# Editing a nanobody against the bacterial UPF0235 protein BWX66_01498

Target sequence: MSWIEQRNDGVVVLISVRPRASRSAVTGISGGRLRVEVNSAPQDGEATRQALETLAKAVGAKASDATLLQGATNRHKVVFIAGVQVDECKKRLGID

Starting nanobody, numbered sequentially: EVQLVESGGGLVQAGGSLRLSCVASGITISKANLAWYRQPPGNERDWVATISNRGTIYADSVKGRFTVSRDNAKNTLYLQMNSLEPEDTATYYCWDQLRNIWGQGTLVTVSS

Modelled complex:
């Protein structure tokens, strides 16, 4: 299963969120998921919010263009980002 | 202070309809990126629909049956649910993704 797929005018991305990191960044692929590290304290939903913002910015989109499709309470999440293409996302992230 | 308050839940027979409301305060709903989620008993919260500046998108399981709209004058987000099925039984939440604000939820029970 690919960690990123084209869907309509955007992409669907499989991510794994790591809270309490020293920085907020997309750090590569692990276990078939894009690793997104966030510098949040453990509070309900804050790590999710930061992860969506971090991912969107990393691929050249706005946070408001990201939609959480699955994993509201799970570090393994499925995210749709409107208005971007798979190849541009890979180029911006420096992956493949 | 930003608050989201859902209402309109209840018991309904299969095939019926309900309209849920999410009243926002502390934000302007016309400028917000809002979503409906639902949590079936004993299960994880599942995405239902999102309304944003790019329009409205729906989960496949509700497409054609559920409609999201907003009333800017009342600062309220709606979820119109038609052709309800027992599998739609859940607590329904609205969520402001950018501010990470959830409502308290409203229970919908669909009996067959």
């Amino acid at each position: 299963m690919s960690w990123i797929e084209q869907r309509n005018d955007g992409v669907v991305v499989l991510i794994s969120v790591r809270p309490r990191a020293s920085r907020s960044a997309v750090t590569g692929i692990s276990g078939g998921r894009l690793r997104v590290e966030v510098n949040s304290a453990p509070q309900d939903g804050e790590a999710t919010r930061q992860a969506l913002e971090t991912l969107a910015k990393a691929v050249g989109a706005k946070a408001s263009d990201a939609t959480l499709l699955q994993g509201a309470t799970n570090r393994h999440k499925v995210v749709f980002i409107a208005g971007v293409q798979v190849d541009e996302c890979k180029k911006r992230l420096g992956i493949d | 202070e930003v608050q989201l308050v859902e209402s309109g839940g209840g018991l309904v027979q299969a095939g019926g309809s309900l309209r849920l409301s999410c009243v926002a305060s502390g934000i302007t709903i016309s400028k917000a990126n809002l979503a409906w989620y639902r949590q079936p008993p004993g299960n994880e919260r599942d995405w239902v629909a999102t309304i944003s500046n790019r329009g409205t998108i729906y989960a496949d399981s509700v497409k054609g049956r559920f409609t999201v709209s907003r009333d800017n004058a009342k600062n309220t987000l709606y979820l119109q649910m038609n052709s309800l099925e027992p599998e739609d039984t859940a607590t329904y939440y609205c969520w402001d993704q950018l501010r990470n604000i959830w409502g308290q939820g409203t229970l919908v029970t669909v009996s067959s």

All structures and binding outcomes here are a model's predictions, not laboratory measurements.

## Design 1: asparagine 33 to valine, threonine 50 to glutamine

In the starting nanobody, CDR1's Asn33 hydrogen-bonds to the backbone of target Ser64, and CDR2's Thr50 rests against target Thr67. The edited design is far more likely to bind, by the model, and becomes the incumbent.

Val33 packs against Ser64, Gln50 adds a hydrogen bond to Thr67, and binder Trp95 reaches target Leu52. Either the new packing or the new bond could explain the gain.

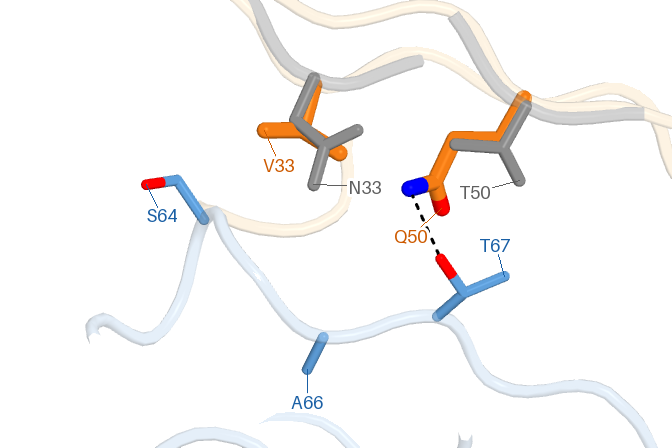
Asparagine 33 to valine and threonine 50 to glutamine near target Ser64 and Thr67, with old side chains gray, new ones orange and target residues blue. Only one of the repeated predictions is pictured each time, with dashes for its possible hydrogen bonds; the text follows the consensus of the predictions, so the two can differ.

## Design 2: serine 52 to asparagine, asparagine 100 to serine

CDR2's Ser52 has no stable partner, while CDR3's Asn100 bonds to the target's Asp44 backbone and touches Gly45 and Arg49. The model finds binding less likely, so the incumbent stays.

Asn52 and Ser100 bond to the backbones of target Ser64 and Gly45, respectively, which may not repay the lost Asp44 bond.

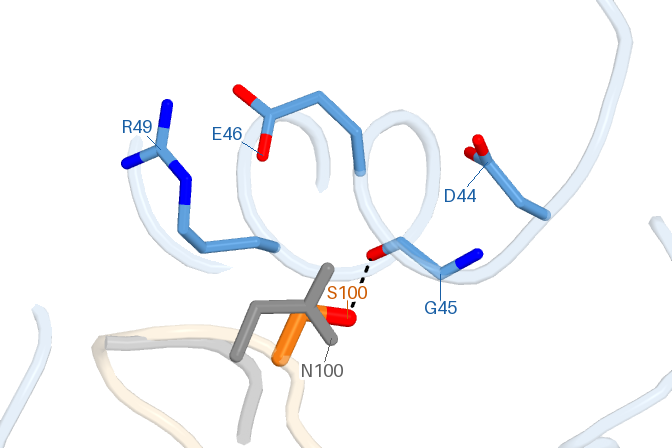
Asparagine 100 to serine near target Asp44, Gly45 and Arg49.

## Design 3: glycine 55 to leucine, isoleucine 57 to phenylalanine

In CDR2, Gly55 makes no lasting contact and Ile57 leans on target Thr67. Binding becomes far less likely by the model, which cannot place this variant reliably. The loop may need glycine's flexibility, but neither edit is isolated.

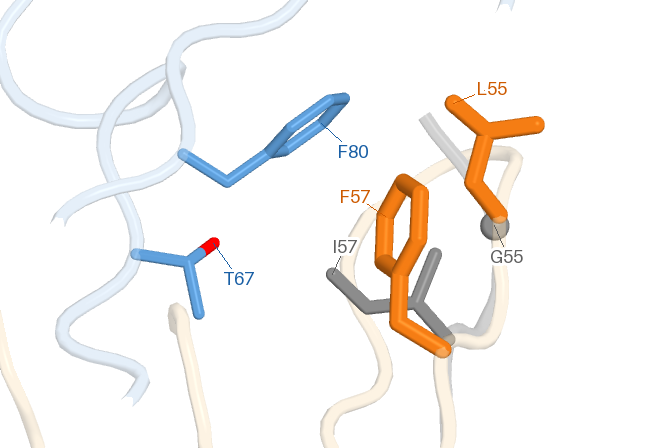
Glycine 55 to leucine and isoleucine 57 to phenylalanine near target Thr67 and Phe80.

## Design 4: isoleucine 57 to phenylalanine, asparagine 100 to serine

Ile57 touches target Thr67, and Asn100 meets target Asp44, Gly45 and Arg49. By the model, this pair is far less likely to bind.

Phe57 finds no steady partner, Ser100 bonds to the target backbone at Gly45 and Glu46, and binder Arg54 touches target Asp65. An aromatic ring with nothing to cover may be part of the cost.

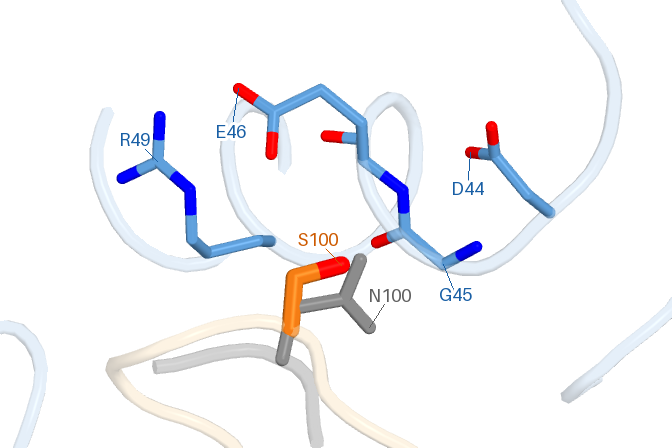
Asparagine 100 to serine near target Gly45, Glu46 and Arg49.

## Design 5: glutamine 50 to threonine, isoleucine 57 to phenylalanine

Gln50 and Ile57 both contact target Thr67, the glutamine with a hydrogen bond. The model rates the result more likely to bind, making it the incumbent.

The nanobody shifts. Thr50 only grazes the target, while Phe57 lies against target Leu69 and Phe80, a hydrophobic pair suited to its ring. Framework Tyr37 moves its backbone bond from target Leu68 to Ala72, and framework Trp47 gains one to Leu69. Given design 4, phenylalanine may need the smaller residue at 50 to settle here.

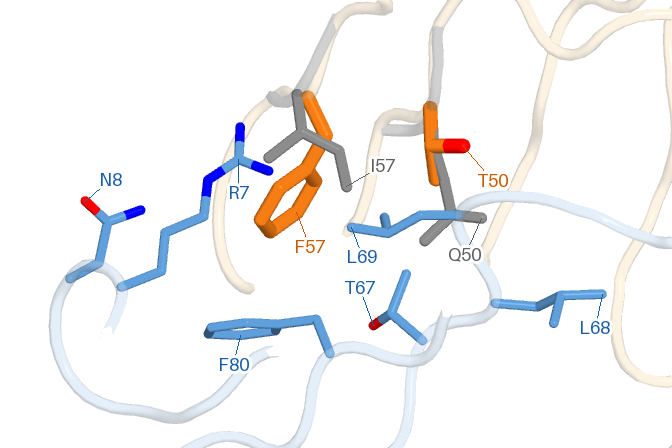
Glutamine 50 to threonine and isoleucine 57 to phenylalanine near target Thr67, Leu69 and Phe80, with the old binder overlaid on the new pose.

## Design 6: arginine 54 to asparagine, glutamine 97 to asparagine

CDR2's Arg54 forms salt bridges with target Asp9 and Asp65, and CDR3's Gln97 bonds to the target backbone at Ala66 and Leu68. Predicted binding is far less likely, and no dependable pose emerges. Asparagine lacks arginine's charge and glutamine's reach, so both anchors may be lost.

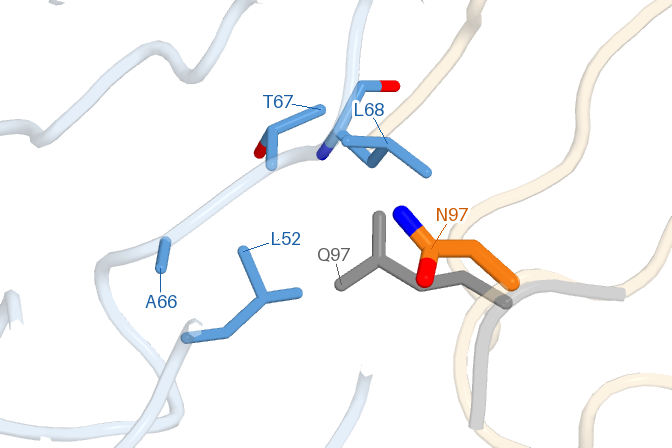
Glutamine 97 to asparagine, overlaid on the incumbent's pose, near target Ala66 and Leu68.

## Design 7: threonine 50 to glutamine, phenylalanine 57 to valine, tyrosine 58 to aspartate

Thr50 skims the target's strand, Phe57 covers its Leu69 and Phe80, and Tyr58 brushes its Arg7. The model judges this design far less likely to bind and leaves its placement uncertain. Valine may be too small to replace the ring, though the other edits could also hurt.

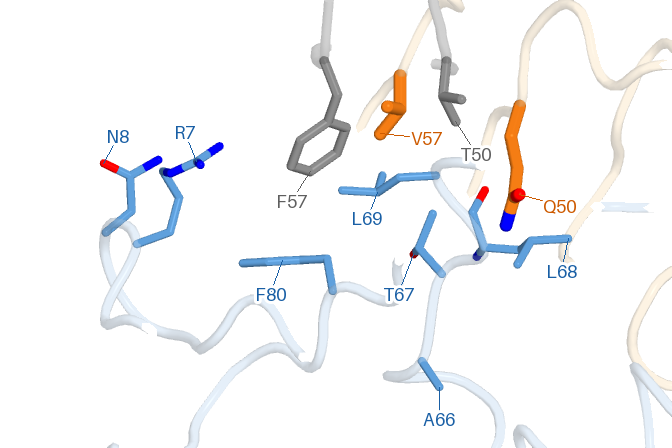
Threonine 50 to glutamine and phenylalanine 57 to valine near target Thr67, Leu69 and Phe80.

## Design 8: tryptophan 95 to aspartate, asparagine 100 to arginine

In CDR3, Trp95 lies against target Leu68 and Ala72, and Asn100 against target Gly45. The modelled chance of binding drops sharply, with no trustworthy pose. Putting a carboxylate against those nonpolar residues is a plausible cause.

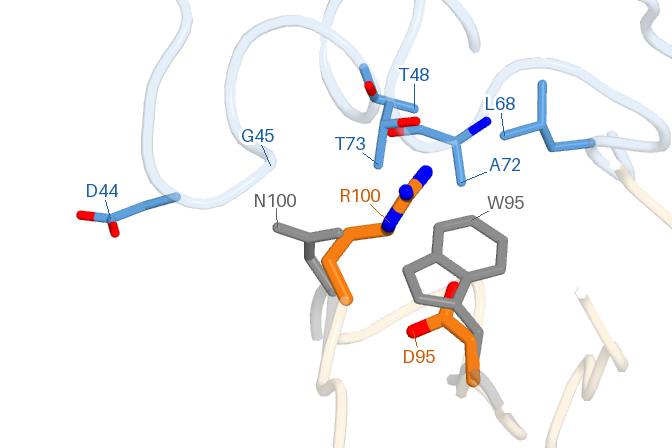
Tryptophan 95 to aspartate and asparagine 100 to arginine, overlaid on the incumbent's pose, near target Gly45, Leu68 and Ala72.

## Design 9: lysine 31 to threonine, phenylalanine 57 to leucine

CDR1's Lys31 has no regular partner, whereas Phe57 spans target Leu69 and Phe80. This variant is far less likely to bind, by the model.

Thr31 remains unengaged and Leu57 reaches only Phe80. The pose shifts, undoing the framework bonds gained in design 5, which suggests that the ring helps hold that orientation.

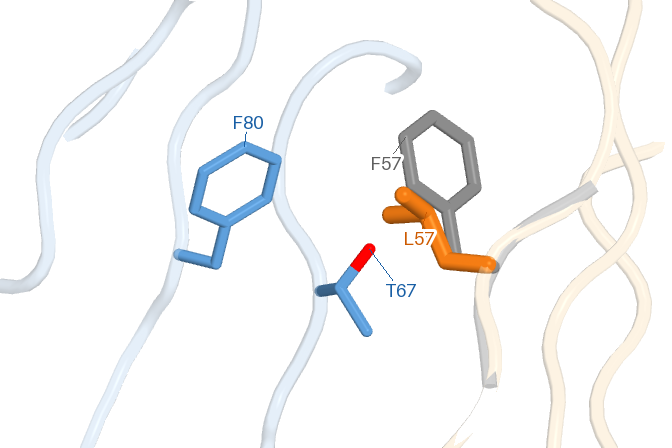
Phenylalanine 57 to leucine near target Thr67 and Phe80, with the old binder overlaid on the new pose.

## Design 10: serine 52 to threonine, tryptophan 95 to isoleucine, asparagine 100 to threonine

Ser52 grazes the target's Thr67, Trp95 covers its Leu68 and Ala72, and Asn100 meets its Gly45. Binding comes out far less likely in the model.

In a shifted pose, Thr52 touches target Thr67 and Thr100 target Thr73, but Ile95 hardly reaches Ala72. Losing tryptophan's broad surface probably outweighs the additions.

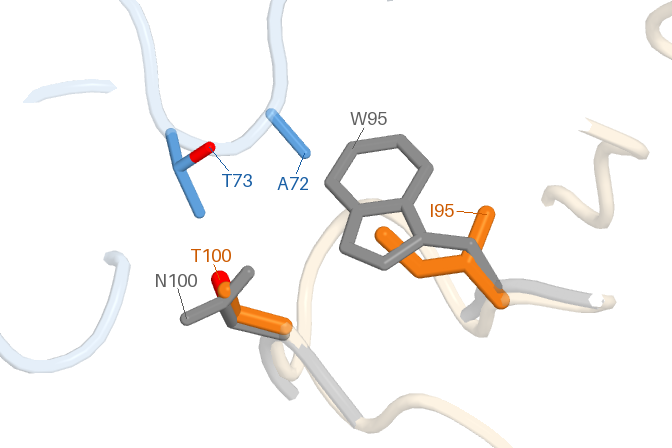
Tryptophan 95 to isoleucine and asparagine 100 to threonine near target Ala72 and Thr73, with the old binder overlaid on the new pose.

## Design 11: valine 33 to isoleucine, serine 52 to asparagine, asparagine 100 to serine

Val33 and Ser52 lightly contact target Thr67, and Asn100 rests on target Gly45. The model makes this design more likely to bind, and it takes over as incumbent.

Asn52 hydrogen-bonds to Thr67, Ser100 keeps the Gly45 contact, and Ile33 only skims the target. Two of these edits lost in design 2, so the newer pose may let Asn52 reach a better partner, or Ile33 may contribute.

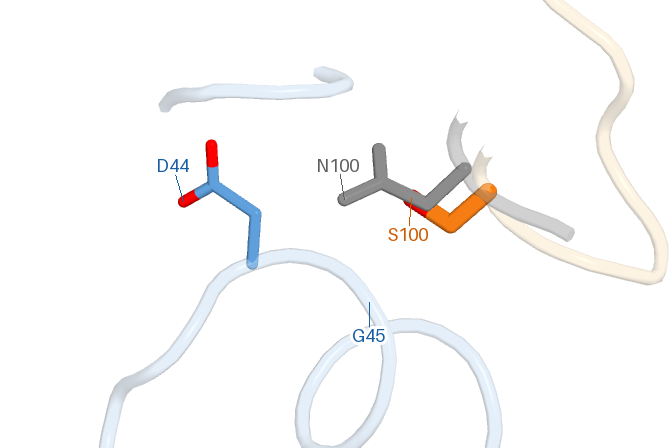
Asparagine 100 to serine near target Asp44 and Gly45.

## Design 12: isoleucine 33 to valine, threonine 50 to valine

Ile33 and Thr50 make only glancing contacts around target Thr67. Predicted binding is far less likely, without a settled pose. Such light contacts do not explain so large a loss.

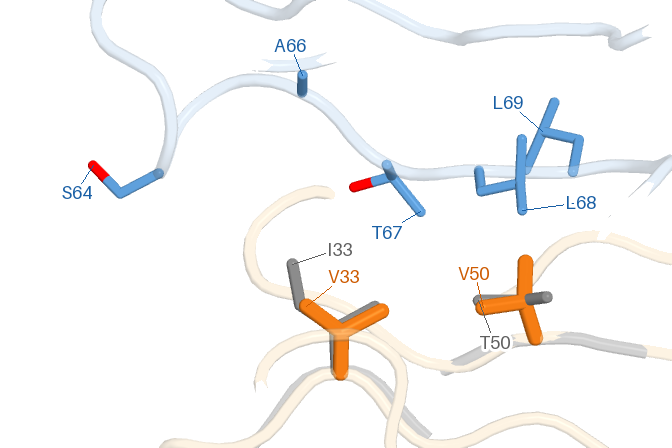
Isoleucine 33 to valine and threonine 50 to valine, overlaid on the incumbent's pose, near target Ser64, Thr67 and Leu69.

## Design 13: isoleucine 33 to asparagine, phenylalanine 57 to asparagine

Ile33 brushes target Ser64, Ala66 and Thr67, while Phe57 sits on target Leu69 and Phe80. The model finds binding far less likely and offers no reliable complex. A small polar amide at 57 probably suits that hydrophobic patch poorly.

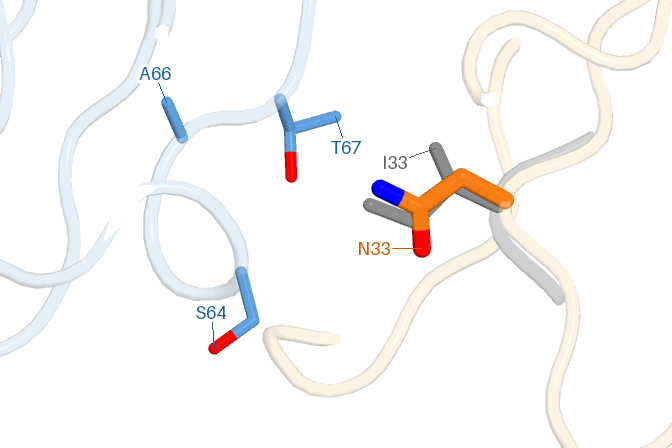
Isoleucine 33 to asparagine, overlaid on the incumbent's pose, near target Ser64, Ala66 and Thr67.

## Design 14: isoleucine 33 to tyrosine, asparagine 52 to aspartate

Ile33 grazes target Thr67, to which Asn52 hydrogen-bonds. Together the edits make binding far less likely, by the model, and the pose is unresolved. Tyrosine may crowd the interface, and aspartate swaps a hydrogen-bond donor for a potentially costly charge.

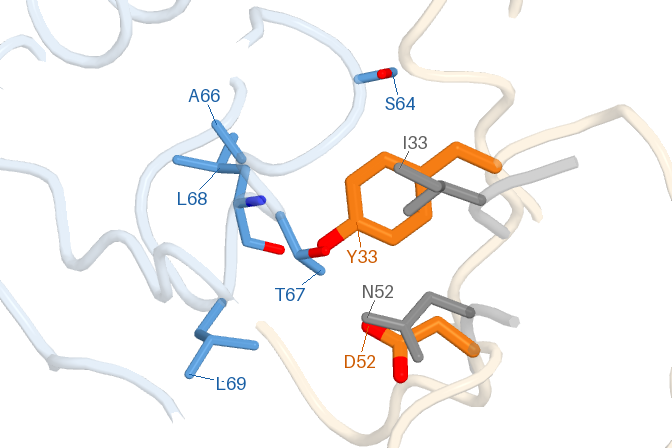
Isoleucine 33 to tyrosine and asparagine 52 to aspartate, overlaid on the incumbent's pose, near target Ser64 and Thr67.

## Design 15: asparagine 52 to glutamine, arginine 54 to lysine, serine 100 to isoleucine

Asn52 bonds to the target's Thr67, Arg54 pairs with its Asp9 and touches Ala82, and Ser100 meets its Gly45. By the model, this design is less likely to bind.

Gln52 keeps the bond and Ile100 adds target Thr48, but Lys54 holds no steady contact. The missing salt bridge is the likeliest cost.

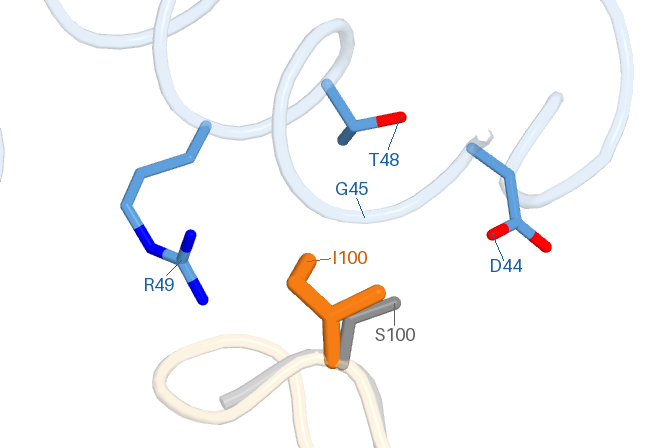
Serine 100 to isoleucine near target Gly45 and Thr48.

## Design 16: arginine 54 to lysine, serine 100 to leucine

Arg54 engages target Asp9 and Ala82, and Ser100 target Gly45. The predicted likelihood of binding falls.

Leu100 adds target Arg49, while Lys54 scarcely reaches Asp9. Positive charge alone seems not to replace arginine's longer, forked side chain, although both lysine designs also carry a hydrophobic residue at 100.

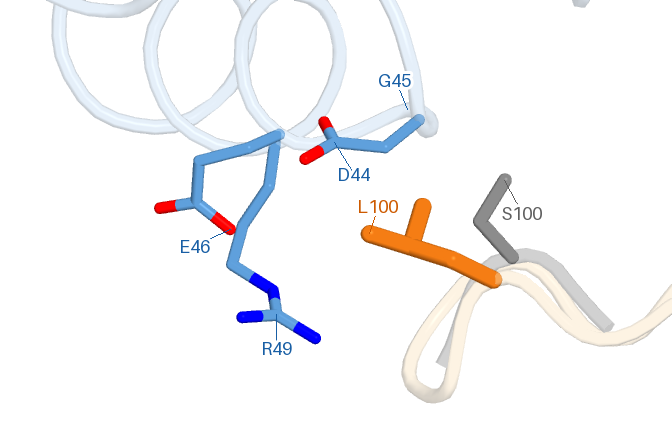
Serine 100 to leucine near target Gly45 and Arg49.

## Design 17: threonine 50 to methionine, asparagine 52 to leucine, glutamine 97 to tyrosine

Thr50 skims the target strand where Asn52 bonds to Thr67 and Gln97 to the backbone. The model considers binding far less likely and settles on no pose. Replacing both amides probably breaks those bonds, and the added bulk may not fit.

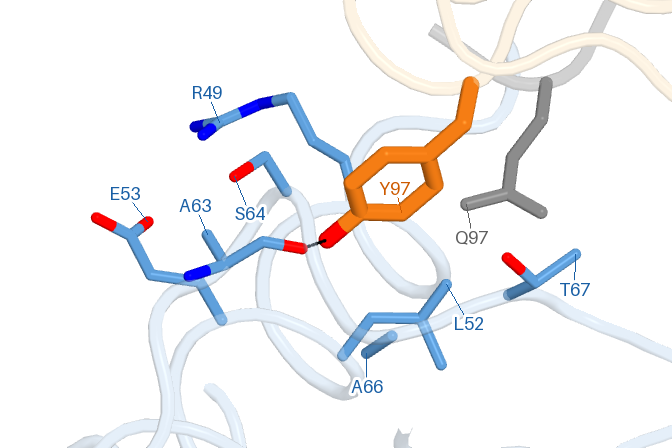
Glutamine 97 to tyrosine near target Leu52, Ala66 and Thr67.

## Design 18: threonine 50 to isoleucine, phenylalanine 57 to leucine, tryptophan 95 to phenylalanine

Thr50 lightly meets the target strand, whose Leu69 and Leu68 support Phe57 and Trp95, respectively. This combination is far less likely to bind, by the model, and its contacts are uncertain. Shrinking both large side chains may sacrifice packing even though they stay hydrophobic.

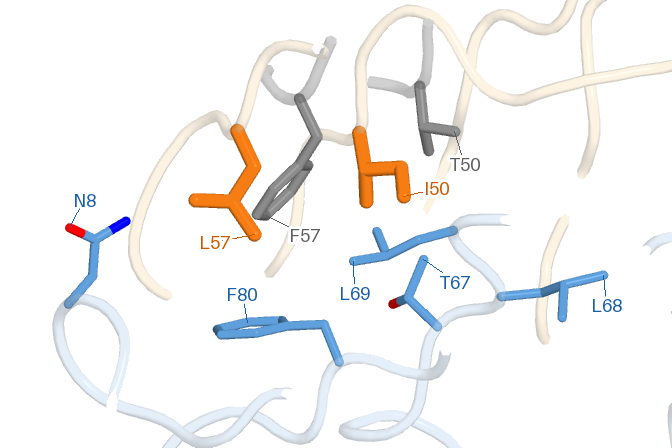
Threonine 50 to isoleucine and phenylalanine 57 to leucine near target Thr67, Leu69 and Phe80.

## Design 19: isoleucine 33 to leucine, arginine 54 to glycine

Ile33 brushes the target around Ala66, and Arg54 forms the salt bridge to target Asp9. Modelled binding becomes far less likely, with no convincing placement. Glycine cannot make that bridge and may loosen CDR2, though Leu33 could share the blame.

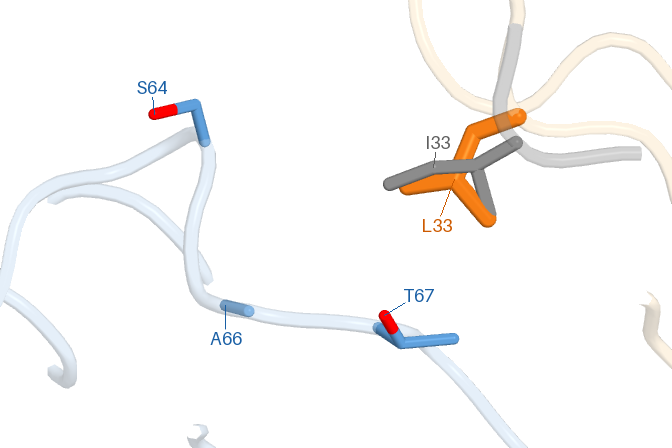
Isoleucine 33 to leucine, overlaid on the incumbent's pose, near target Ser64, Ala66 and Thr67.

## What this target wants from a binder

Design 11 is the best overall, far more likely to bind than the starting nanobody, by the model. It carries asparagine 33 to isoleucine, serine 52 to asparagine, isoleucine 57 to phenylalanine and asparagine 100 to serine.

Final sequence: EVQLVESGGGLVQAGGSLRLSCVASGITISKAILAWYRQPPGNERDWVATINNRGTFYADSVKGRFTVSRDNAKNTLYLQMNSLEPEDTATYYCWDQLRSIWGQGTLVTVSS

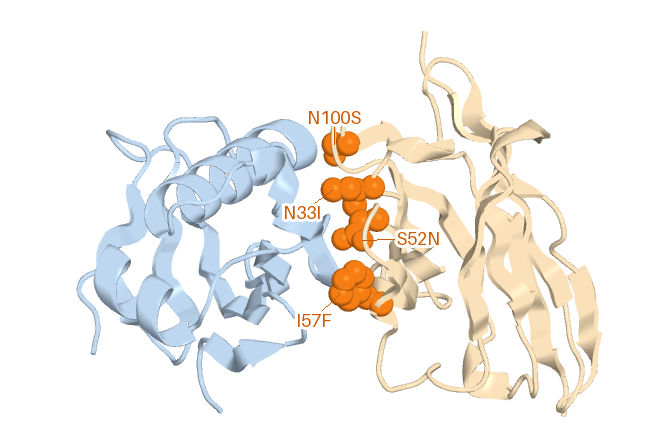
The final complex, with the target pale blue, the binder pale orange and the changed side chains as orange spheres.

The predictions favor hydrogen bonds along the target's Ala66 to Leu69 strand and the following loop. The binder's Gln97 and Trp47 bond to the strand's backbone, Asn52 to Thr67, and Tyr37 to the Ala72 backbone. Large aromatics supply the packing: Phe57 on target Leu69 and Phe80, Trp95 on target Leu68 and Ala72, and Trp102 on target Ala72 and Thr73. Arg54 adds a salt bridge to target Asp9.

Around these, the model favors isoleucine at binder position 33, threonine at 50 and serine at 100. It disfavors designs that shrink the aromatics at 57 or 95, replace Arg54 or Gln97, or put a hydrophobic residue at 50. Because the edits always come in groups, these preferences are inferences, and they can depend on neighbors and pose.